# Designing a minibinder for a Butyrivibrio DUF4279 protein

The target, a DUF4279 domain-containing protein from unclassified Butyrivibrio: MKEVLMISGDIVFKIVDNVEIKVDTINGIDPTKLVKRGEIKKFGRESKNLWSHVEHFNNNNEFELHFLEMLTKLCENPENVHQLMETYEYVGITIYIRSDYGQIGWEFSPEMISMIAALGCEVSIDILSGGMVLDN

The starting minibinder, 68 residues long: RPFSPRNMTDEERAAYAEIQVLLKLIDKELGLGGELFYEIMIEVHDDGVDINLDLAKKLRKVYEEVKQ

Predicted complex (target, then binder):
Amino acid sequence: MKEVLMISGDIVFKIVDNVEIKVDTINGIDPTKLVKRGEIKKFGRESKNLWSHVEHFNNNNEFELHFLEMLTKLCENPENVHQLMETYEYVGITIYIRSDYGQIGWEFSPEMISMIAALGCEVSIDILSGGMVLDN
Amino acid sequence: RPFSPRNMTDEERAAYAEIQVLLKLIDKELGLGGELFYEIMIEVHDDGVDINLDLAKKLRKVYEEVKQ
Repeated sequence: MKEVLMISGDIVFKIVDNVEIKVDTINGIDPTKLVKRGEIKKFGRESKNLWSHVEHFNNNNEFELHFLEMLTKLCENPENVHQLMETYEYVGITIYIRSDYGQIGWEFSPEMISMIAALGCEVSIDILSGGMVLDN
Repeated sequence: RPFSPRNMTDEERAAYAEIQVLLKLIDKELGLGGELFYEIMIEVHDDGVDINLDLAKKLRKVYEEVKQ
């Protein structure tokens, strides 16, 4: 059986600001990455404060499962997320998609779309594709 | 503000495109399997740092060094 076109990557819910981010957990979501303002990154870049939760996925099914779970937790009390959006410069979700293949795909279910709309935050997608082509 | 594809100036857009190309070339020369590109682009998107031409210039120098 030929390999199905699959994705891997990370789903990131994040808060970014120059001011101190005073958040422990949000709707049961713990941070997995914290960066303090002023840290010098590679090539001399200077960071802002970052609070983020990263969920890795290894295939399309894990993407669907992890993203639905994240959206469901955030939507259990969307007012907490809206308050973060009012308090901090940036609150949003970035989906990083990686594949060795040139032709790739994924789906956003109607349920995902509804929850994204209810949260009102930006959802960004960043794709790295290797360009391979499957044989028949 | 965090870097967002929707809000780039023309200069930032050009720098972003050049940075992506250079990271891919450097990653290939070093045999990193896409790891460098992925890591740096996550940092660019997550940390809210400005994209500028200096990053592209630094990456060009790195590429010239690694391909020799």

The site on the target spans several strands and their neighbouring loops. The strands mix nonpolar and aromatic residues, including Val16, Tyr90, Tyr96 and Leu128, with charged ones such as Asp10, Lys14 and Arg98. A loop running from Lys42 to Lys48 is mainly basic but also carries Phe43 and Glu46.

All complexes described here are computer models, and the binding outcomes are predicted from them rather than measured. Each candidate is made from, and compared with, the best design so far, called the current lead. At first this is the starting design, which cannot be placed reliably on the target.

## E39D

With E39D, predicted binding is weaker. The replacement shortens an acidic side chain in the binder's second helix while keeping its charge. Neither version has a dependable placement, so contacts cannot explain the difference. Glu39 stays.

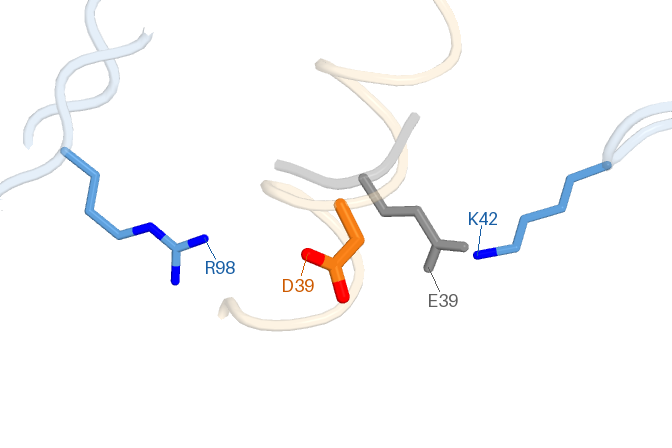
E39D beside target Lys42 and Arg98, with the old side chain in gray, the new one in orange and target residues in blue. The close-ups each come from a single predicted structure, whose polar contacts are dashed; the description keeps to bonds found in a majority of the models.

## E43Q

E43Q also weakens predicted binding. Glutamine keeps roughly the shape of glutamate but removes a negative charge from the second helix. The binder's position remains uncertain, and the starting design is still the current lead.

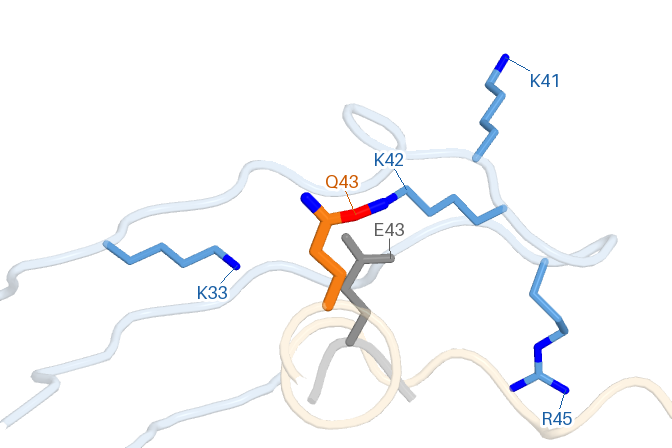
E43Q with target Lys33, Lys41, Lys42 and Arg45.

## R1F + L59E

Predicted binding is weaker for R1F + L59E. The binder's first residue turns from basic to aromatic, and a leucine in its third helix becomes an acid. There are no trustworthy contacts to compare, and both replacements are dropped.

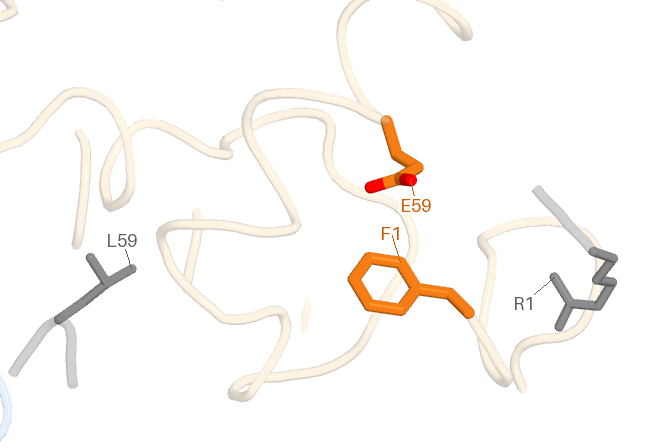
R1F + L59E, with the old binder laid onto the new pose and no target residue near enough to draw.

## P5W + V49T

P5W + V49T gives stronger predicted binding, and the binder now takes up a defined position. In its opening loop, Trp5 hydrogen-bonds to target Ser124 and rests against Asp126. Binder Thr49, in the loop between the second and third helices, makes no persistent contact. Tryptophan's broad ring may help seat the binder, but neither replacement is tested alone. This candidate becomes the current lead.

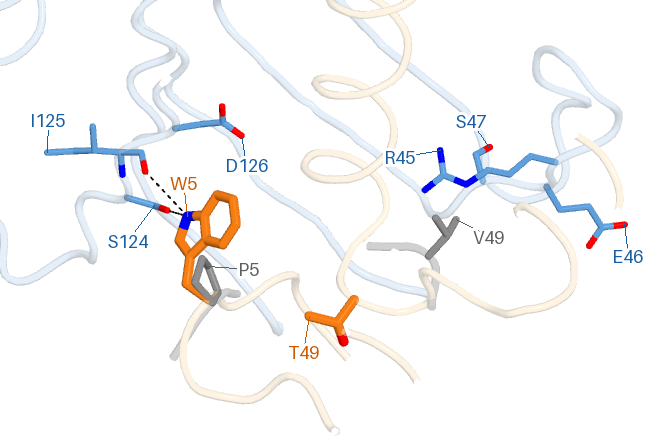
P5W + V49T with target Arg45, Glu46, Ser47, Ser124, Ile125 and Asp126.

## P2Y

P2Y leaves predicted binding about the same. Binder Pro2 lies against target Glu89 and Tyr90. The tyrosine touches target Val16 and Tyr90, hydrogen-bonds to Lys14 and uses its backbone to bond with Glu89. Elsewhere, binder Asp46 and Thr49 gain hydrogen bonds, while binder Asp50 loses its salt bridge to target Lys48. The extra contacts bring no clear benefit, and the current lead stands.

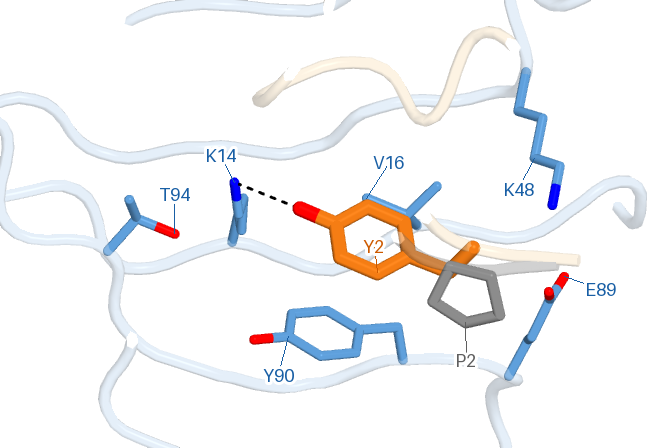
P2Y among target Lys14, Val16, Glu89 and Tyr90.

## D47S + D50H

For D47S + D50H, predicted binding is weaker. In the current lead, Asp47 at the end of the second helix forms a salt bridge with target Arg45, and Asp50 in the following loop forms one with target Lys48. Without these acids the binder has no reliable placement, which suggests that this basic loop needs some opposing charge. The pair is discarded.

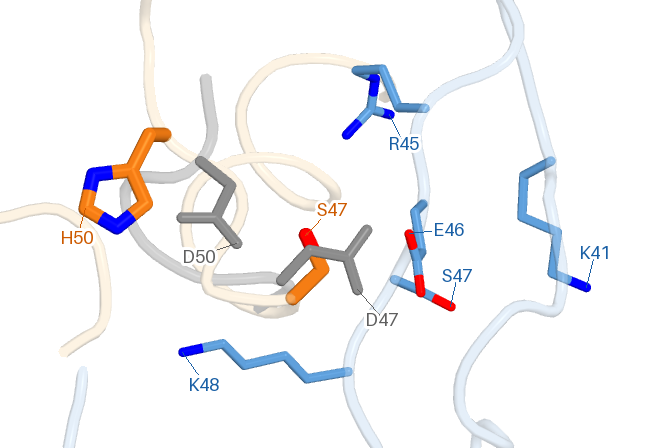
D47S + D50H with target Lys41 and Arg45 through Lys48.

## P2D + D47H

P2D + D47H makes predicted binding much weaker, and the binder's position again becomes uncertain. An acid replaces the proline beside target Glu89, while the acid paired with target Arg45 is removed. Charge repulsion, the missing salt bridge or both could be responsible. Neither replacement is kept.

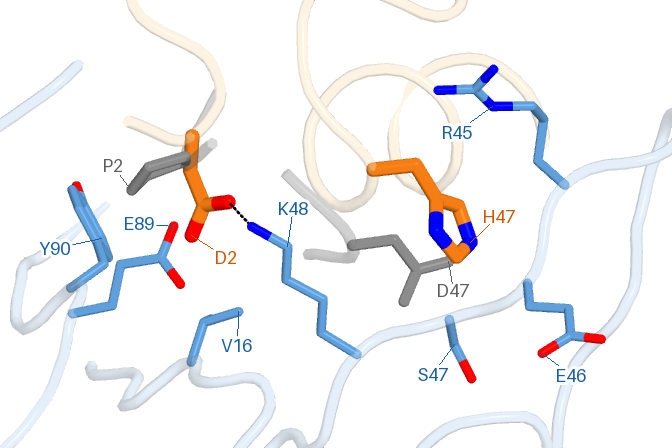
P2D + D47H with target residues including Val16, Arg45, Ser47, Glu89 and Tyr90.

## P2Y + L55F

Predicted binding is stronger with P2Y + L55F. Binder Tyr2 makes the same contacts as when introduced alone. In the third helix, Phe55 lies against target Arg45 as leucine does, and binder Asp50 switches its salt bridge from target Lys48 to Arg45. Because P2Y alone is neutral, the gain points to L55F, at least alongside Tyr2. An aromatic face may suit arginine's flat, positive group better than an aliphatic side chain does. Both replacements carry forward.

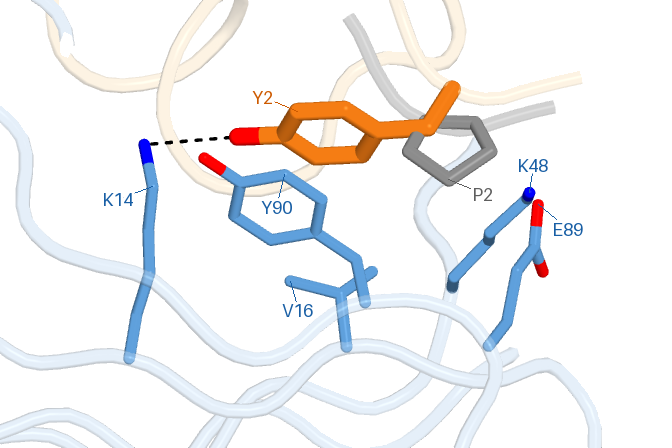
P2Y with target Lys14, Val16, Lys48, Glu89 and Tyr90.

## D50P

D50P strengthens predicted binding. Binder Asp50 has a salt bridge to target Arg45 and a hydrogen bond to the Glu46 backbone, whereas proline only grazes Glu46. Binder Glu43 gains a salt bridge to target Lys42 and binder Asp47 reaches target Val35, though binder Tyr38 and Asp46 lose polar contacts. Proline restricts the backbone, so it may hold this loop in a useful shape. Pro50 joins the current lead.

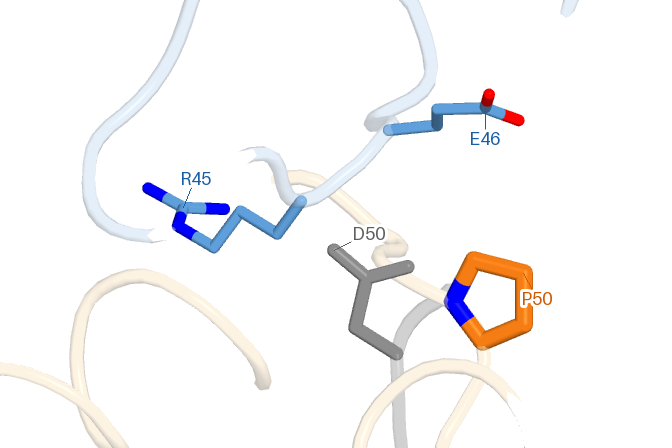
D50P next to target Arg45 and Glu46.

## F37Y + G48N

With F37Y + G48N, predicted binding is much weaker. Position 37, in the binder's second helix, has no lasting target contact with either ring. Loop residue Gly48 just brushes target Val16 and Lys48, and asparagine there settles against Val16. Binder Tyr2 loses its hold on target Lys14, Val16 and Glu89, a plausible source of the decline. The current lead is unchanged.

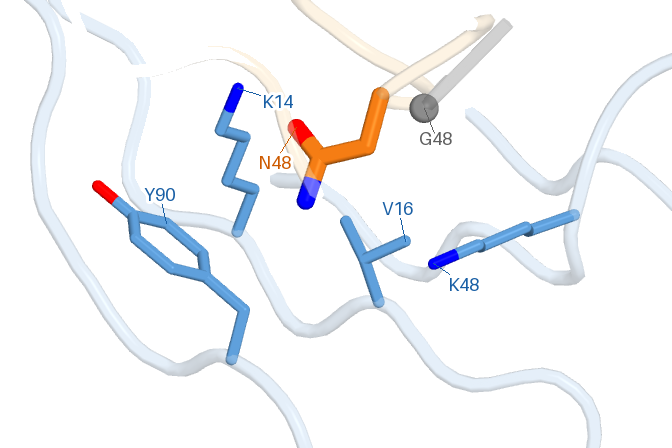
G48N with target Lys14, Val16, Lys48 and Tyr90.

## E43K + V62P

E43K + V62P yields much weaker predicted binding, with no dependable placement. Binder Glu43 forms salt bridges with target Lys42 and Arg45, which lysine would be expected to repel. Binder Val62 touches target Phe43 from the third helix, which proline could distort. Either replacement might be enough to do the damage, and both are dropped.

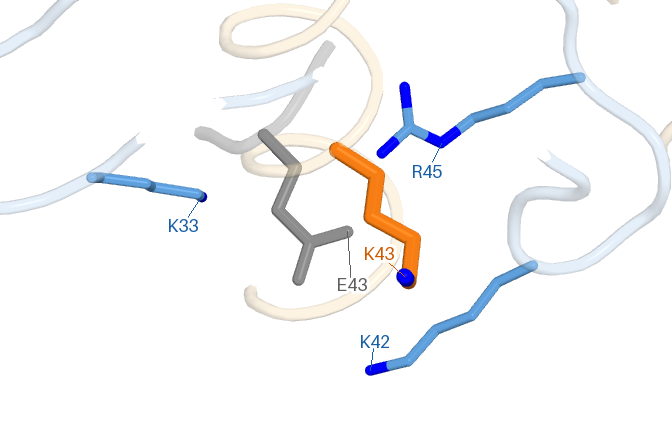
E43K laid onto the earlier design's pose, with target Lys33, Lys42 and Arg45.

## D47E + K58Y

Predicted binding weakens with D47E + K58Y. The longer acid at binder position 47 pairs with target Lys33 and Lys41 instead of Arg45, and leaves Ser47 and Leu50. In the third helix, Tyr58 touches target Phe43 but lacks lysine's hydrogen bond to the Gly44 backbone. Binder Glu43 also loses its bridge to target Lys42. The replacements' effects cannot be separated here, and neither is retained.

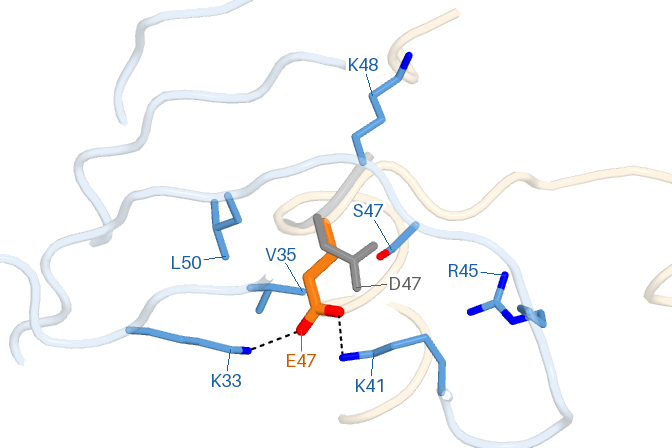
D47E with target Lys33, Val35, Lys41, Arg45, Ser47, Lys48 and Leu50.

## G48N + V66A

G48N + V66A leads to much weaker predicted binding. Binder Asn48 now leans on target Lys48, while position 66 in the third helix has no regular target contact before or after. Binder Tyr2 again loses its hydrogen bonds to target Lys14 and Glu89, and binder Glu43 its bridge to target Lys42. These indirect losses may account for the result. The candidate is set aside.

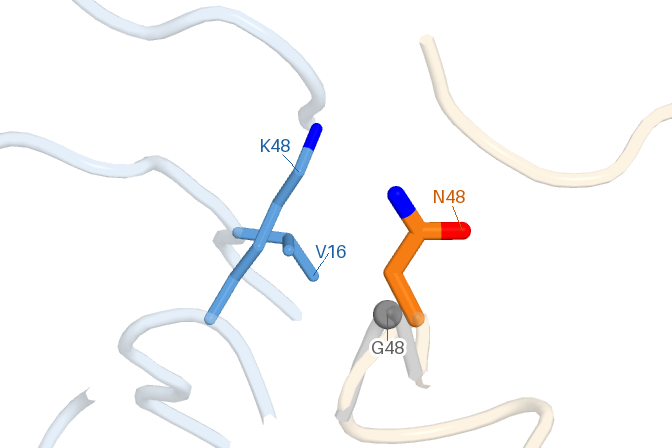
G48N beside target Val16 and Lys48.

## V21E + F37Y + G48N

With V21E + F37Y + G48N, predicted binding is stronger. Binder Tyr37 now reaches target Leu128, binder Asn48 hydrogen-bonds to target Lys48, and binder Tyr2 keeps its contacts. Binder Glu39 takes over the salt bridge to target Lys42 from Glu43, and binder Thr49 bonds to the backbone of target Glu46.

Only V21E separates this candidate from F37Y + G48N, so it makes the difference in this combination. Yet position 21, in the first helix, has no consistent target contact as either residue. Added negative charge may suit the basic site or shift the helices, but the contacts do not establish why it helps. All three replacements enter the current lead.

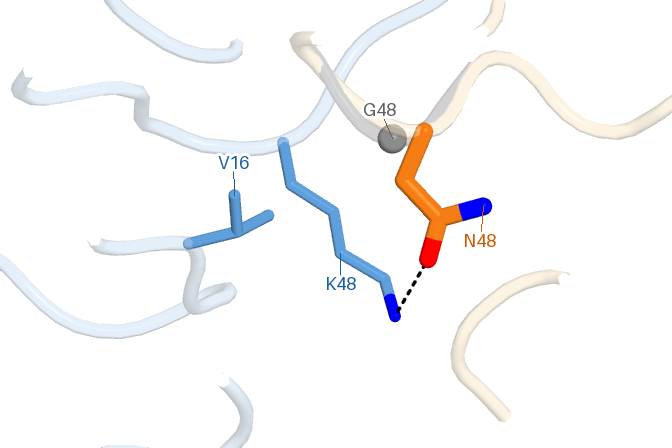
G48N with target Val16 and Lys48.

## I42D + L59I

I42D + L59I weakens predicted binding greatly. Binder Ile42, in the second helix, rests on target Tyr96, whereas aspartate forms a salt bridge with target Arg98. Binder Ile59 still touches target Phe43. Elsewhere, binder Tyr2 loses its bond to target Lys14, and binder Glu43 its bridge to target Arg45. The new ion pair may be a poor trade for nonpolar contact, although L59I could also contribute. Both are rejected.

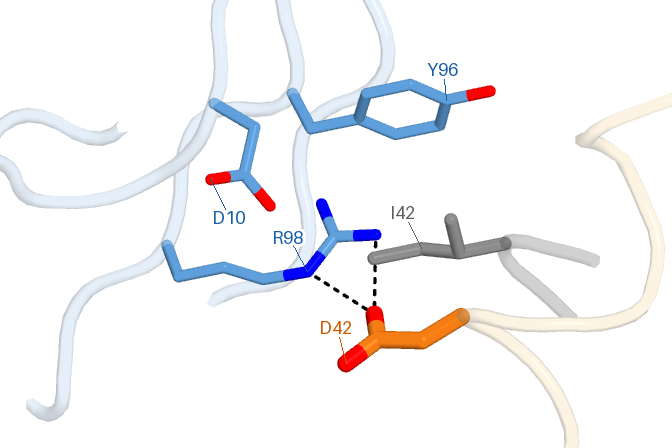
I42D with target Asp10, Tyr96 and Arg98.

## V62Y

Predicted binding is much weaker for V62Y. Tyrosine touches target Phe43 as valine does, but binder Leu23 loses contact with that ring, and binder Tyr2 parts from target Lys14 and Val16. The larger side chain probably crowds the space around Phe43 and shifts the binder. New backbone hydrogen bonds from binder Asp46 do not compensate, so Val62 stays.

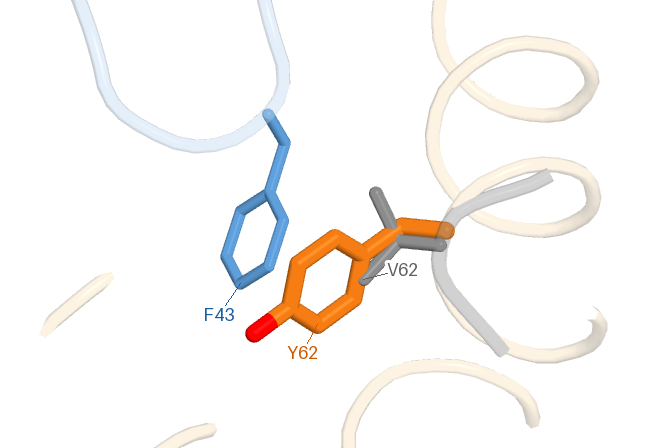
V62Y beside target Phe43.

## L23Y

L23Y likewise gives much weaker predicted binding. Leu23 meets target Phe43 from the binder's first helix, and with tyrosine there the complex cannot be modelled with confidence. A bulkier side chain with a polar tip may not fit this nonpolar cluster. The current lead keeps Leu23.

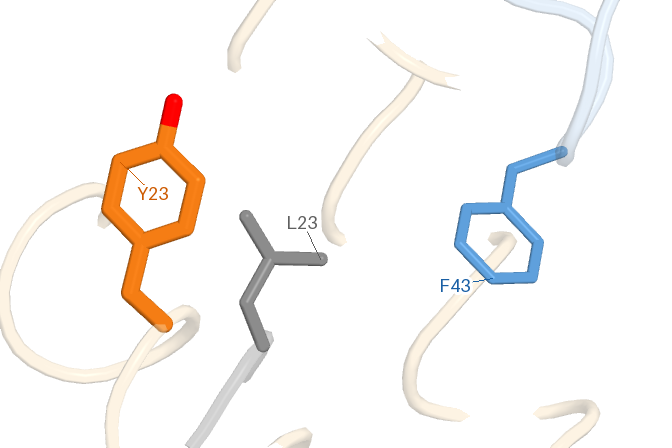
L23Y laid onto the earlier design's pose, with target Phe43.

## L36Q + D47N

For L36Q + D47N, predicted binding is far weaker. In the second helix, glutamine gives up leucine's contact with target Phe43. Binder Asn47 still touches target Ser47 and bonds to the Lys48 backbone, but being neutral it cannot form the salt bridge with Arg45. Binder Glu39 and Asn48 also lose their lysine partners. Both nonpolar and charged contacts suffer, so the cause is unresolved. The pair is dropped.

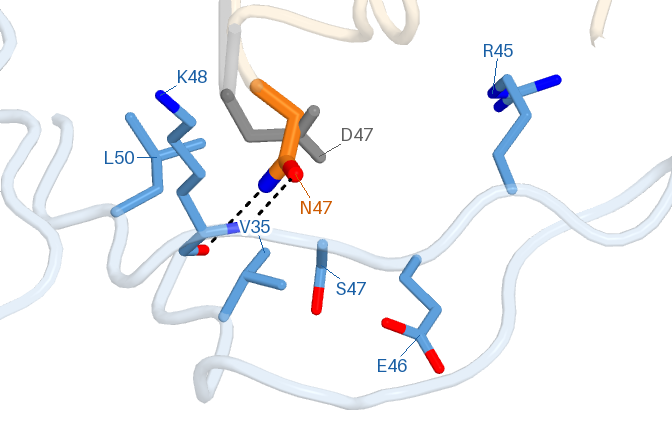
D47N with target Val35, Arg45 through Lys48, and Leu50.

## K58Y

K58Y alone makes predicted binding much weaker. Binder Lys58 lies along target Gly44, hydrogen-bonds to its backbone and forms a salt bridge with Glu46. Tyrosine exchanges these for contact with target Phe43, which binder Leu23 then loses. Binder Asp47 also gives up target Val35 and its backbone bond with Lys48. A flexible, positive side chain appears to suit this spot better than a ring, and Lys58 remains.

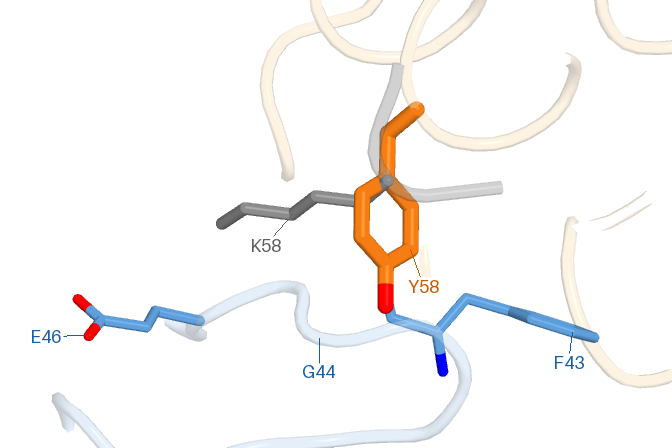
K58Y with target Phe43, Gly44 and Glu46.

## P2Y + P5W + V21E + F37Y + G48N + V49T + D50P + L55F

The best design overall carries these replacements, and its sequence is: RYFSWRNMTDEERAAYAEIQELLKLIDKELGLGGELYYEIMIEVHDDNTPINLDFAKKLRKVYEEVKQ

Its predicted binding is far stronger than that of the starting design, and its interface is modelled with confidence.

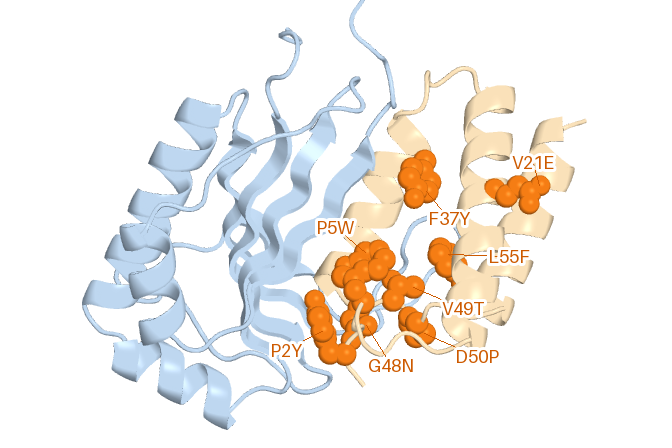
The whole final complex, with the target in pale blue, the binder in pale orange and side chains that differ from the start as orange spheres.

The predictions favor a binder that surrounds target Phe43 with aliphatic side chains from all three helices: Leu23, Leu36, Ile40, Leu59 and Val62. They also favor complementary charges along the same target loop, with binder Glu39 facing target Lys42, binder Glu43 and Asp47 facing target Arg45, and binder Lys58 facing target Glu46. Binder Phe55 adds an aromatic contact with Arg45. In the binder's connecting loop, small polar residues at 48 and 49 supply hydrogen bonds, and proline is preferred to aspartate at 50.

Across the target's strands, the favored contacts are largely aromatic and nonpolar. Binder Tyr2 meets target Val16 and Tyr90, binder Tyr37 and Tyr38 meet target Leu128, and binder Ile42 and His45 meet target Tyr96. Binder Asp46 and Arg6 add salt bridges to target Lys14 and Glu122, respectively. Trp5 is retained but is not among the final contacts, and Tyr37 with Asn48 is favored only in the company of Glu21.

The predictions argue most clearly against tyrosine at binder positions 23, 58 and 62, around target Phe43. Combined replacements also counsel against changing Asp47, reversing the charge at 43, making 36 or 42 polar, or putting proline in the third helix. Several much weaker predictions share the loss of binder Tyr2's hydrogen bond to target Lys14, so any new contact is best weighed against what it displaces elsewhere.